Student: The target is a Pseudomonas toxin-antitoxin system antitoxin component of the TIGR02293 family.

Target sequence: MSSSRQAQQFCSDSSSPLEALLNGREAASGSYSVYKLVESLTFDDLARMARAADESRESQMVAAVLGVSPSTVRRRFKHPGKLLNPDQGGRALRFSQVLTKAQDILGDRLTASRWFFEPAIGLGGEAPARLLLNPFGYELVVDLMTRIEYGVYH

Starting binder: SDDDYENLTDEELLALAEEEAEGGTPASAFAAYKRLFRLTKRRAKEAGGATEKQRELLIYAFDSIEKFKEKLQ

Co-folded model of the target and the binder:
């Protein structure tokens, strides 16, 4: 732990939400690769992604991705190796991608987490987390972030 | 250039942006909120993390940038 830990402290010591979700898998770069990735995601992958994003909001984030109540979240954690269904896997991937991009743009993981769950003017007063429940909402959130990122630095 | 604003605190940058929002043009407000965002983000990064106040400012500036961009024709 000594010298290896010091080297990690010099570099970023937090996994991005996407890196946490992937757990060493390669980033998907095409439609088939994304399809295979989504079908491989487990409840443990989701929990790890949520903790990387914001430990204090882990249950809220997991419940949103699963589309279930908090009590159902507790039951599902009894089987961490179980696969997410395709809709849940897709939402987990979208959450991880948006949170990772938001951390880069906002510069701080807790700022990104807070933004993710709060109403946004550029999204018609909807929270990013709300829109990401389907893939068309994902496009709106990514378009917003891309426009603001470009405008801030250009 | 952001260099001209390096001596201002985050709070002073916010006050400047709000002054432009009230009495300036949409373009000047847009520029001021972008500057607030960039400098607050860099300062938080240099400090090793954002304070709670800086998180509030970053989100507020992020929303305000989009708001005043929409007012530009």
């Amino acid at each position: 732990m000594s010298s290896s830990r010091q080297a990690q402290q010099f570099c970023s010591d937090s996994s991005s939400p996407l890196e946490a979700l992937l757990n060493g898998r390669e980033a998907a770069s095409g439609s088939y690769s994304v399809y295979k990735l989504v079908e491989s995601l487990t409840f443990d992958d989701l929990a790890r992604m949520a903790r990387a994003a914001d430990e204090s909001r882990e249950s809220q984030m997991v419940a949103a991705v699963l589309g279930v109540s908090p009590s159902t979240v507790r039951r599902r954690f009894k089987h961490p190796g179980k696969l997410l269904n395709p809709d849940q896997g897709g939402r987990a991937l979208r959450f991880s991608q948006v949170l990772t991009k938001a951390q880069d743009i906002l510069g701080d993981r807790l700022t990104a987490s807070r933004w993710f769950f709060e109403p946004a003017i550029g999204l018609g007063g909807e929270a990013p987390a709300r829109l990401l429940l389907n893939p068309f909402g994902y496009e709106l959130v990514v378009d917003l972030m891309t426009r603001i990122e470009y405008g801030v630095y250009h | 250039s952001d260099d001209d604003y390096e001596n201002l605190t985050d709070e002073e940058l916010l006050a400047l942006a709000e002054e432009e929002a009230e009495g300036g043009t949409p373009a000047s407000a847009f520029a001021a909120y972008k500057r607030l965002f960039r400098l607050t983000k860099r300062r938080a990064k240099e400090a090793g993390g954002a304070t709670e106040k800086q998180r509030e400012l970053l989100i507020y500036a992020f929303d305000s940038i989009e708001k005043f961009k929409e007012k530009l024709q």

Tutor: All structures and binding effects here are predictions, not measurements, and may be mistaken.

Student: How is binding affected by F37L, I59Q and K69W?

Tutor: Very negatively, as predicted. Binder Phe37 normally rests against target Ile105, Leu106 and Val152, binder Ile59 against target Thr111, Arg114 and Trp115, and binder Lys69 near target Arg147. The mutant has no reliable placement, so no mutation can be singled out.

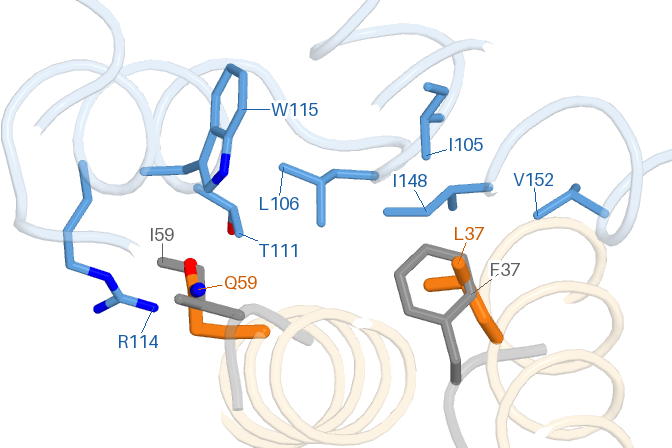
F37L and I59Q near target Leu106 and Trp115, with old side chains gray, new ones orange and target residues blue. Only one of the repeated predictions is pictured each time, with dashes for its possible hydrogen bonds; the text follows the consensus of the predictions, so the two can differ.

Student: Suppose the starting design had R55W and K69E. Would it be a poorer binder?

Tutor: Yes, a far poorer one is predicted. Replacing binder Arg55 removes its salt bridge to target Asp108 and its packing against Leu110 and Thr111. Glu69 might complement target Arg147, but the binding position is too uncertain to tell.

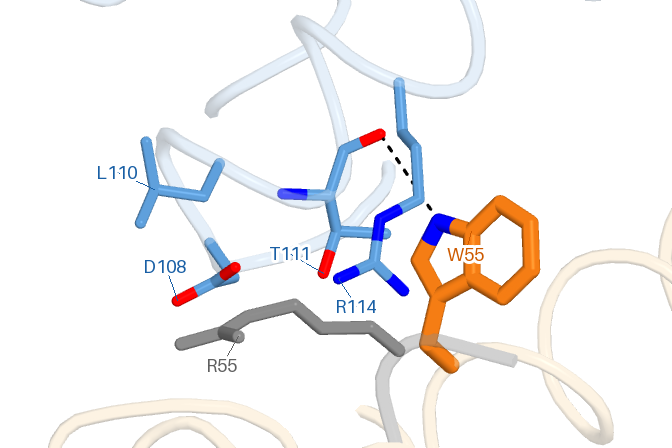
R55W near target Asp108, Leu110 and Thr111.

Student: Does R55Y alone make it stick better?

Tutor: No, predicted binding is much worse, again without a dependable arrangement. An aromatic ring probably fits poorly where flexible arginine reaches target Asp108.

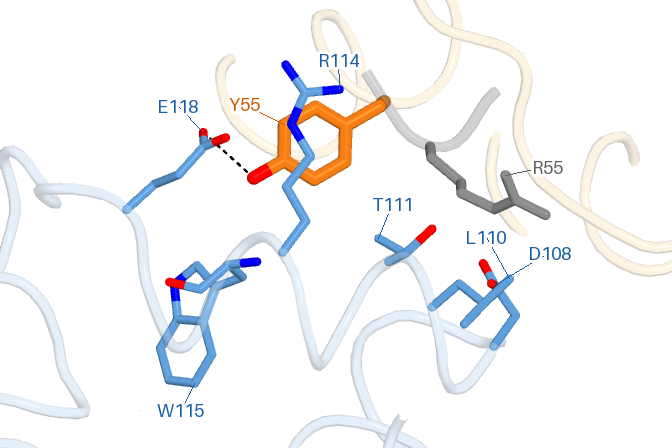
R55Y near target Asp108, Thr111 and Arg114.

Student: Is the G49A, R55K, E56I design predicted to bind more strongly?

Tutor: No, far more weakly. Binder Lys55 keeps the packing but not the bridge to target Asp108, while Ile56 touches target Arg114 without glutamate's salt bridge. Ala49, in a binder loop, only grazes Asp108. The lost charge pairs may explain the drop.

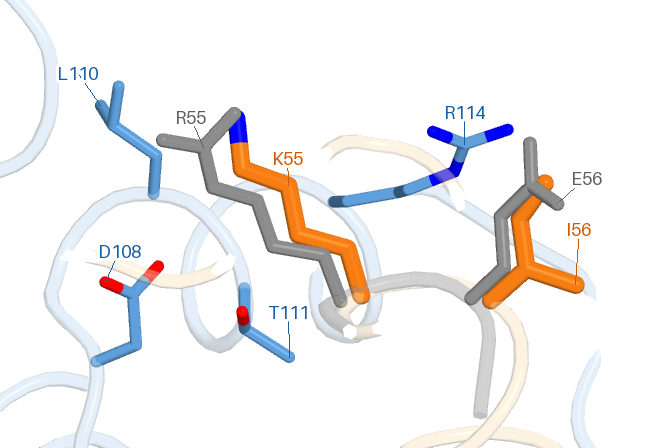
R55K and E56I near target Asp108 and Arg114.

Student: Would I regret ordering E52D with F62M?

Tutor: No, predicted binding improves, making this the current lead. Binder Asp52 loses glutamate's bridge to target Arg114. Met62 keeps phenylalanine's contacts with target Leu106, Trp115 and Ile148, though not Ile105. Flexible methionine may fit this hydrophobic patch better, but neither mutation is tested alone.

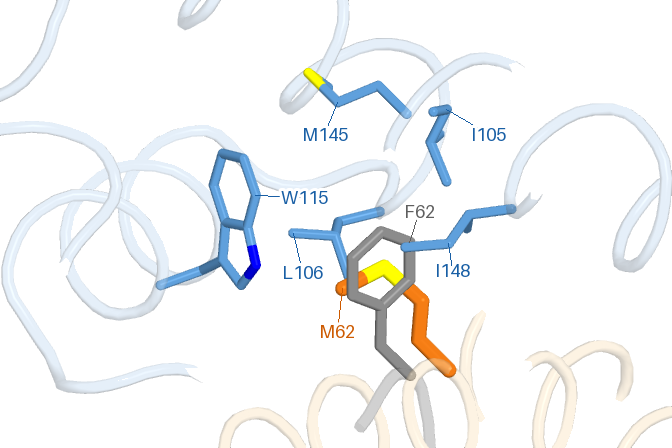
F62M near target Leu106, Trp115 and Ile148.

Student: Is adding K69R bad news for binding?

Tutor: No, predicted binding rises, and this becomes the current lead. Binder Lys69 only brushes target Tyr150 and Gly151, whereas arginine lies against Arg147. Arginines can stack despite their like charges, which may help. Binder Lys34 and Asp63 also gain hydrogen bonds to the target backbone.

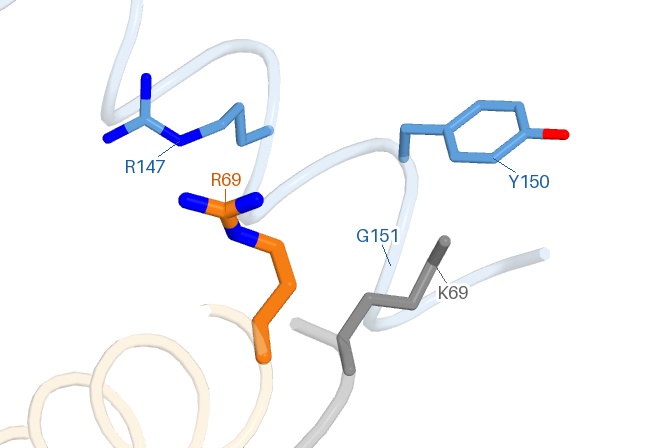
K69R near target Arg147, Tyr150 and Gly151.

Student: How do K34N and M62I affect binding?

Tutor: They don't, really, in the prediction, so the current lead stays. Binder Asn34 loses lysine's hydrogen bond to the backbone of target Gly151, and Ile62 retains only target Ile148. New contacts from binder Glu66 and Arg69 may compensate.

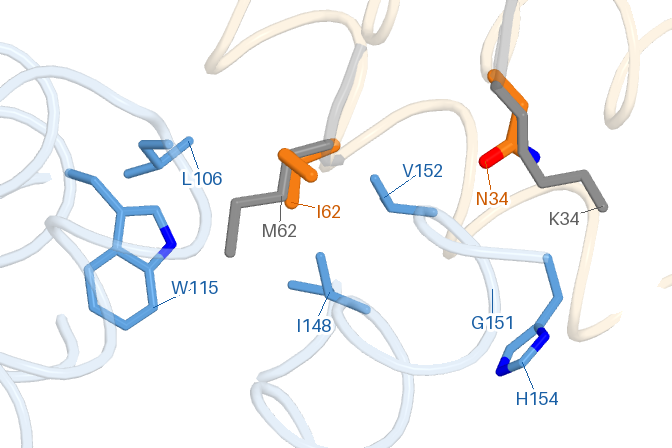
M62I and K34N near target Ile148 and Gly151.

Student: Suppose F30S were present. Would the binder be poorer?

Tutor: No, it is predicted to be about as good, and the current lead is unchanged. Neither side chain at binder position 30 steadily touches the target here, which probably explains the tolerance.

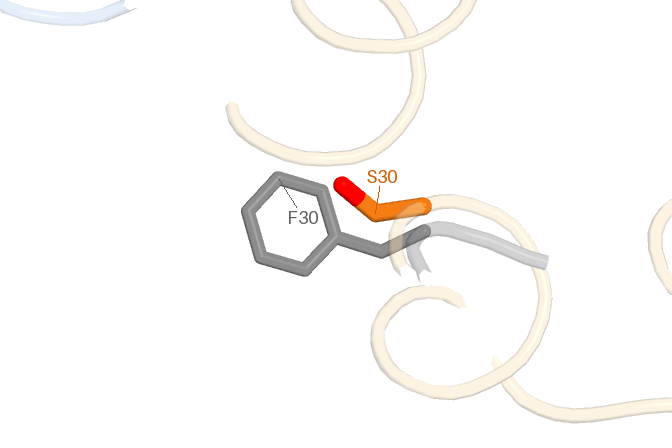
F30S, with no target residue close enough to draw.

Student: Do A50Q, D52Q and R55Y improve its grip?

Tutor: No, the predicted grip is far worse. Binder Gln50, Gln52 and Tyr55 hydrogen-bond to target Thr111, Arg114 and Glu118, respectively. But the Asp108 salt bridge disappears, binder Glu56 loses its bridge to Arg114, and binder Leu58 and Ile59 leave Thr111. The new bonds apparently cannot offset that disruption.

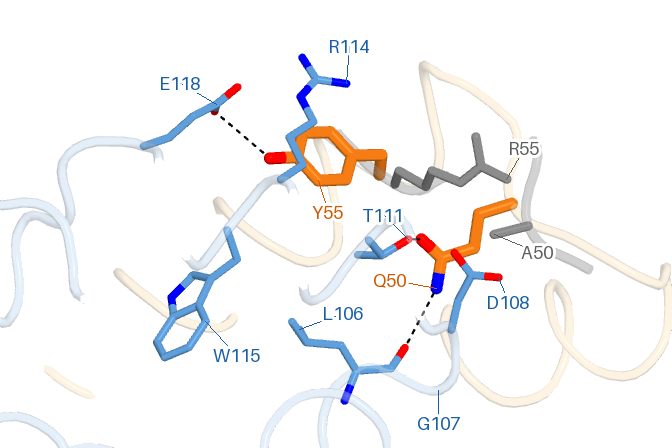
R55Y and A50Q near target Asp108, Thr111 and Glu118.

Student: Is the R55Q, E56K, D63N design predicted to bind more strongly?

Tutor: Yes, and it becomes the current lead. Binder Gln55 trades the bridge to target Asp108 for a hydrogen bond to Arg114, still packing against Leu110 and Thr111. Lys56 replaces a bridge to Arg114 with a like charge, but binder Asp52 now pairs with that arginine. Binder Asn63 lets go of target Ile121. These contacts don't clearly explain the gain, but they show the Asp108 bridge is dispensable in this setting.

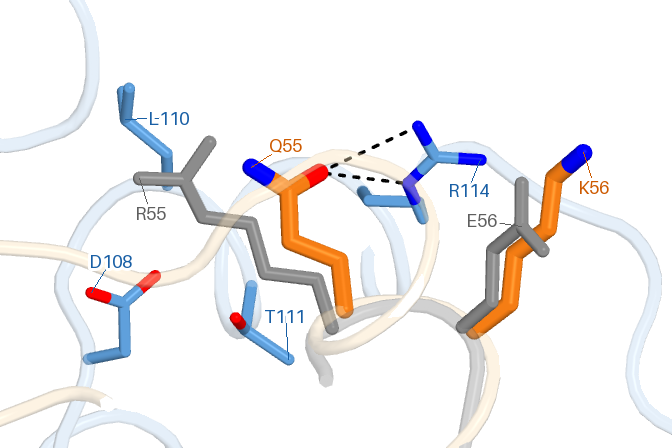
R55Q and E56K near target Asp108 and Arg114.

Student: Are K34I, A50P and I59F something I'd regret ordering?

Tutor: Probably, since predicted binding falls sharply. Binder Ile34 packs more closely on target Gly151 and Val152, and Phe59 additionally reaches target Leu106. However, proline has no backbone NH, and binder position 50 loses its backbone hydrogen bond to target Asp108. That loss or crowding by Phe59 could be responsible.

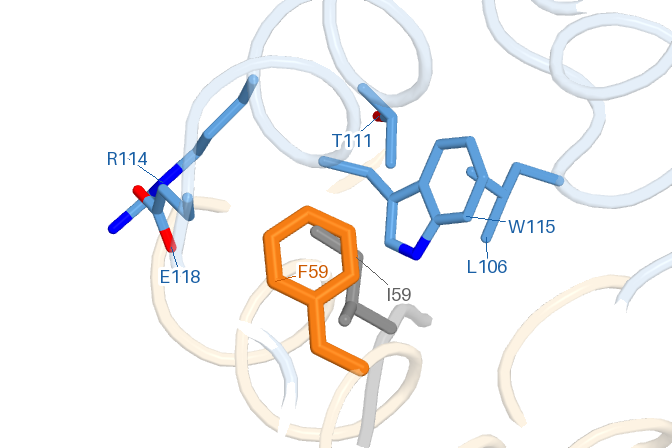
I59F near target Leu106, Thr111 and Trp115.

Student: Are F37M, K41E and Q55E bad news?

Tutor: Yes, predicted binding suffers badly. Binder Met37 leaves target Ile105 and Leu106, and Glu41 loses lysine's hydrogen bond to the Ile105 backbone. Glu55 gains a salt bridge to target Arg114 but sits near negative Asp108. Any of these mutations could contribute.

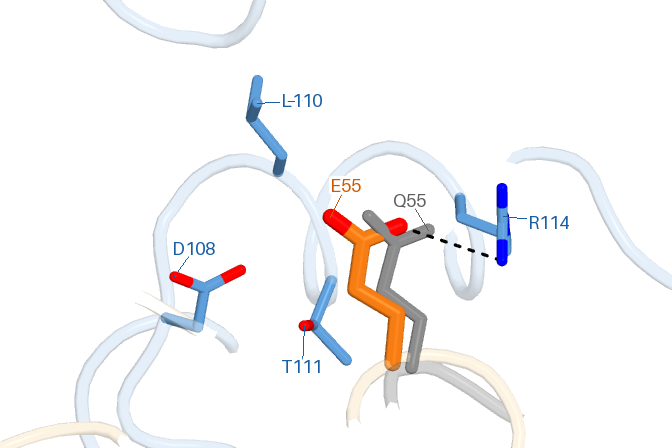
Q55E near target Asp108 and Arg114.

Student: What do F30H, K34L and Q55L do to binding?

Tutor: They are predicted to weaken it greatly. In the current lead, binder Phe30 and Lys34 lie by target Gly151, and Gln55 hydrogen-bonds to target Arg114, which leucine's side chain cannot do. With no trustworthy placement for the mutant, the cause stays open.

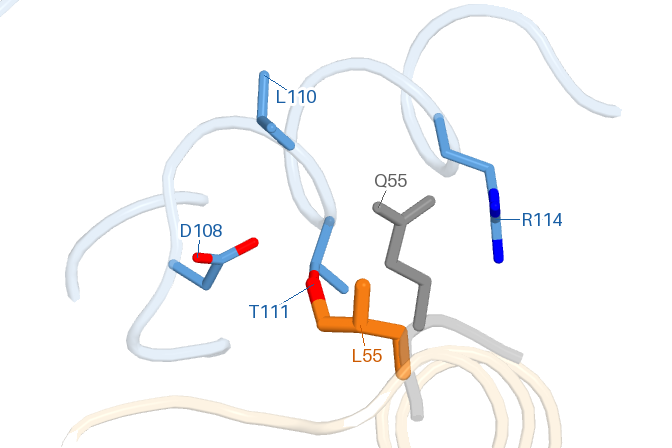
Q55L near target Leu110, Thr111 and Arg114.

Student: Would A50N make it a poorer binder?

Tutor: Yes, it is predicted to be poorer. Binder Asn50 keeps alanine's backbone bond to target Asp108 and adds hydrogen bonds to Asp108 and Thr111. Farther away, binder Phe30 and Ile65 leave target Gly151, so the larger side chain may shift the binder.

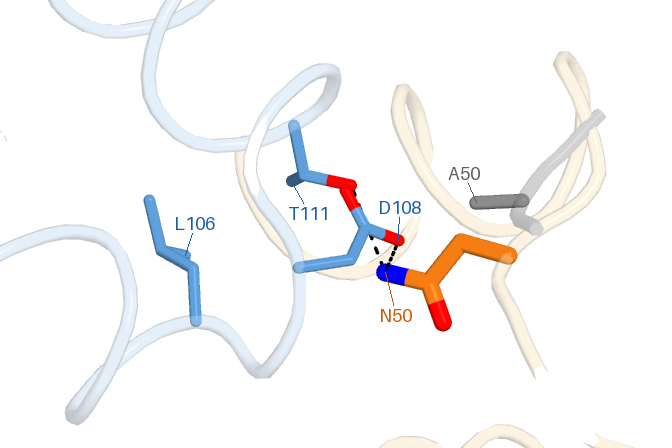
A50N near target Asp108 and Thr111.

Student: Does I59V make it stick better?

Tutor: No, predicted binding is worse. Binder Val59 still meets target Arg114 and Trp115 but loses Thr111. Isoleucine's extra carbon seems to fill useful space.

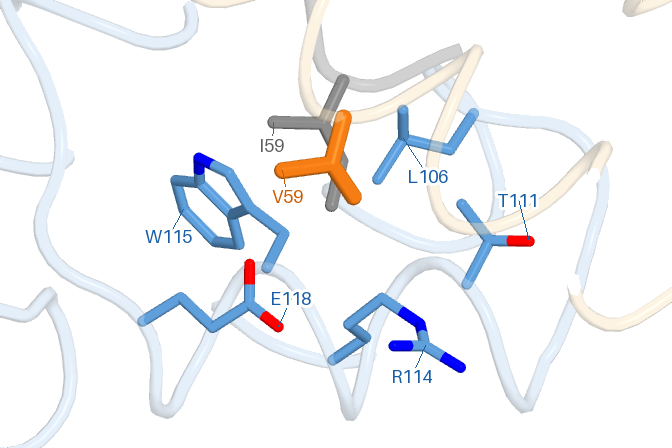
I59V near target Thr111, Arg114 and Trp115.

Student: Is F37L alone predicted to strengthen binding?

Tutor: No, it appears comparable, so the current lead stands. Binder Leu37 retains target Val152 while losing Ile105 and Leu106, suggesting the ring is not essential in this design.

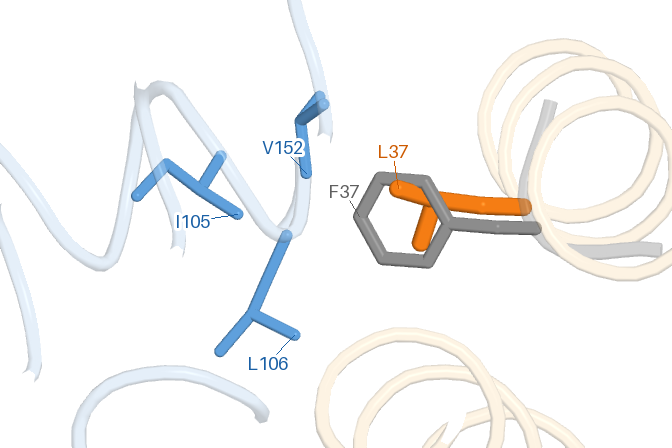
F37L near target Ile105, Leu106 and Val152.

Student: Would I regret ordering A50H with L58T?

Tutor: Probably, as predicted binding declines. Binder His50 touches target Asp108 without alanine's backbone hydrogen bond. Thr58 still meets target Thr111 but offers less hydrophobic surface than leucine. Either change may matter.

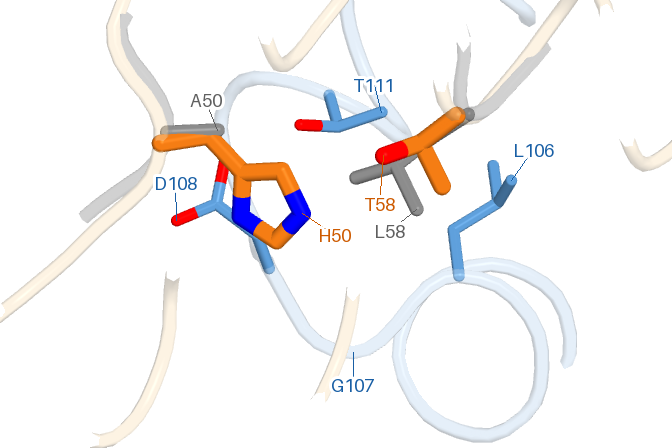
A50H and L58T near target Asp108 and Thr111.

Student: Which design is best overall?

Tutor: The one carrying E52D, R55Q, E56K, F62M, D63N and K69R, with a confidently modelled interface and far better predicted binding than the start.

Final binder: SDDDYENLTDEELLALAEEEAEGGTPASAFAAYKRLFRLTKRRAKEAGGATDKQQKLLIYAMNSIEKFREKLQ

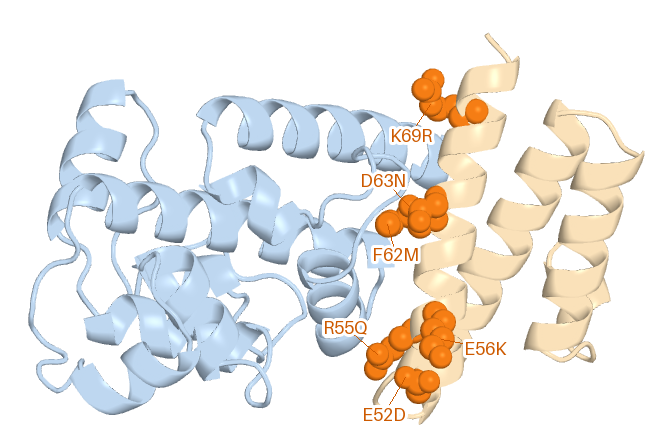
The final complex, with the target pale blue, the binder pale orange and side chains that differ from the start as orange spheres.

Student: So what does this target want from a binder?

Tutor: The predictions favor hydrophobic side chains at binder positions 37, 58, 59 and 62, covering target Ile105, Leu106, Thr111, Trp115, Ile148 and Val152. Isoleucine beats valine at 59, while 37 accepts leucine and 62 works with methionine.

Around that core, they favor small Ala50 bonding through its backbone to target Asp108, Asp52 and Gln55 engaging target Arg114, and Arg69 lying against target Arg147, which also pairs with binder Glu66. Binder Lys41 bonds to the target backbone in the best design, though its contribution is never isolated.

They argue against aromatics at binder position 55, larger residues or proline at 50, and assuming that extra hydrogen bonds will help or that neighboring like charges must hurt.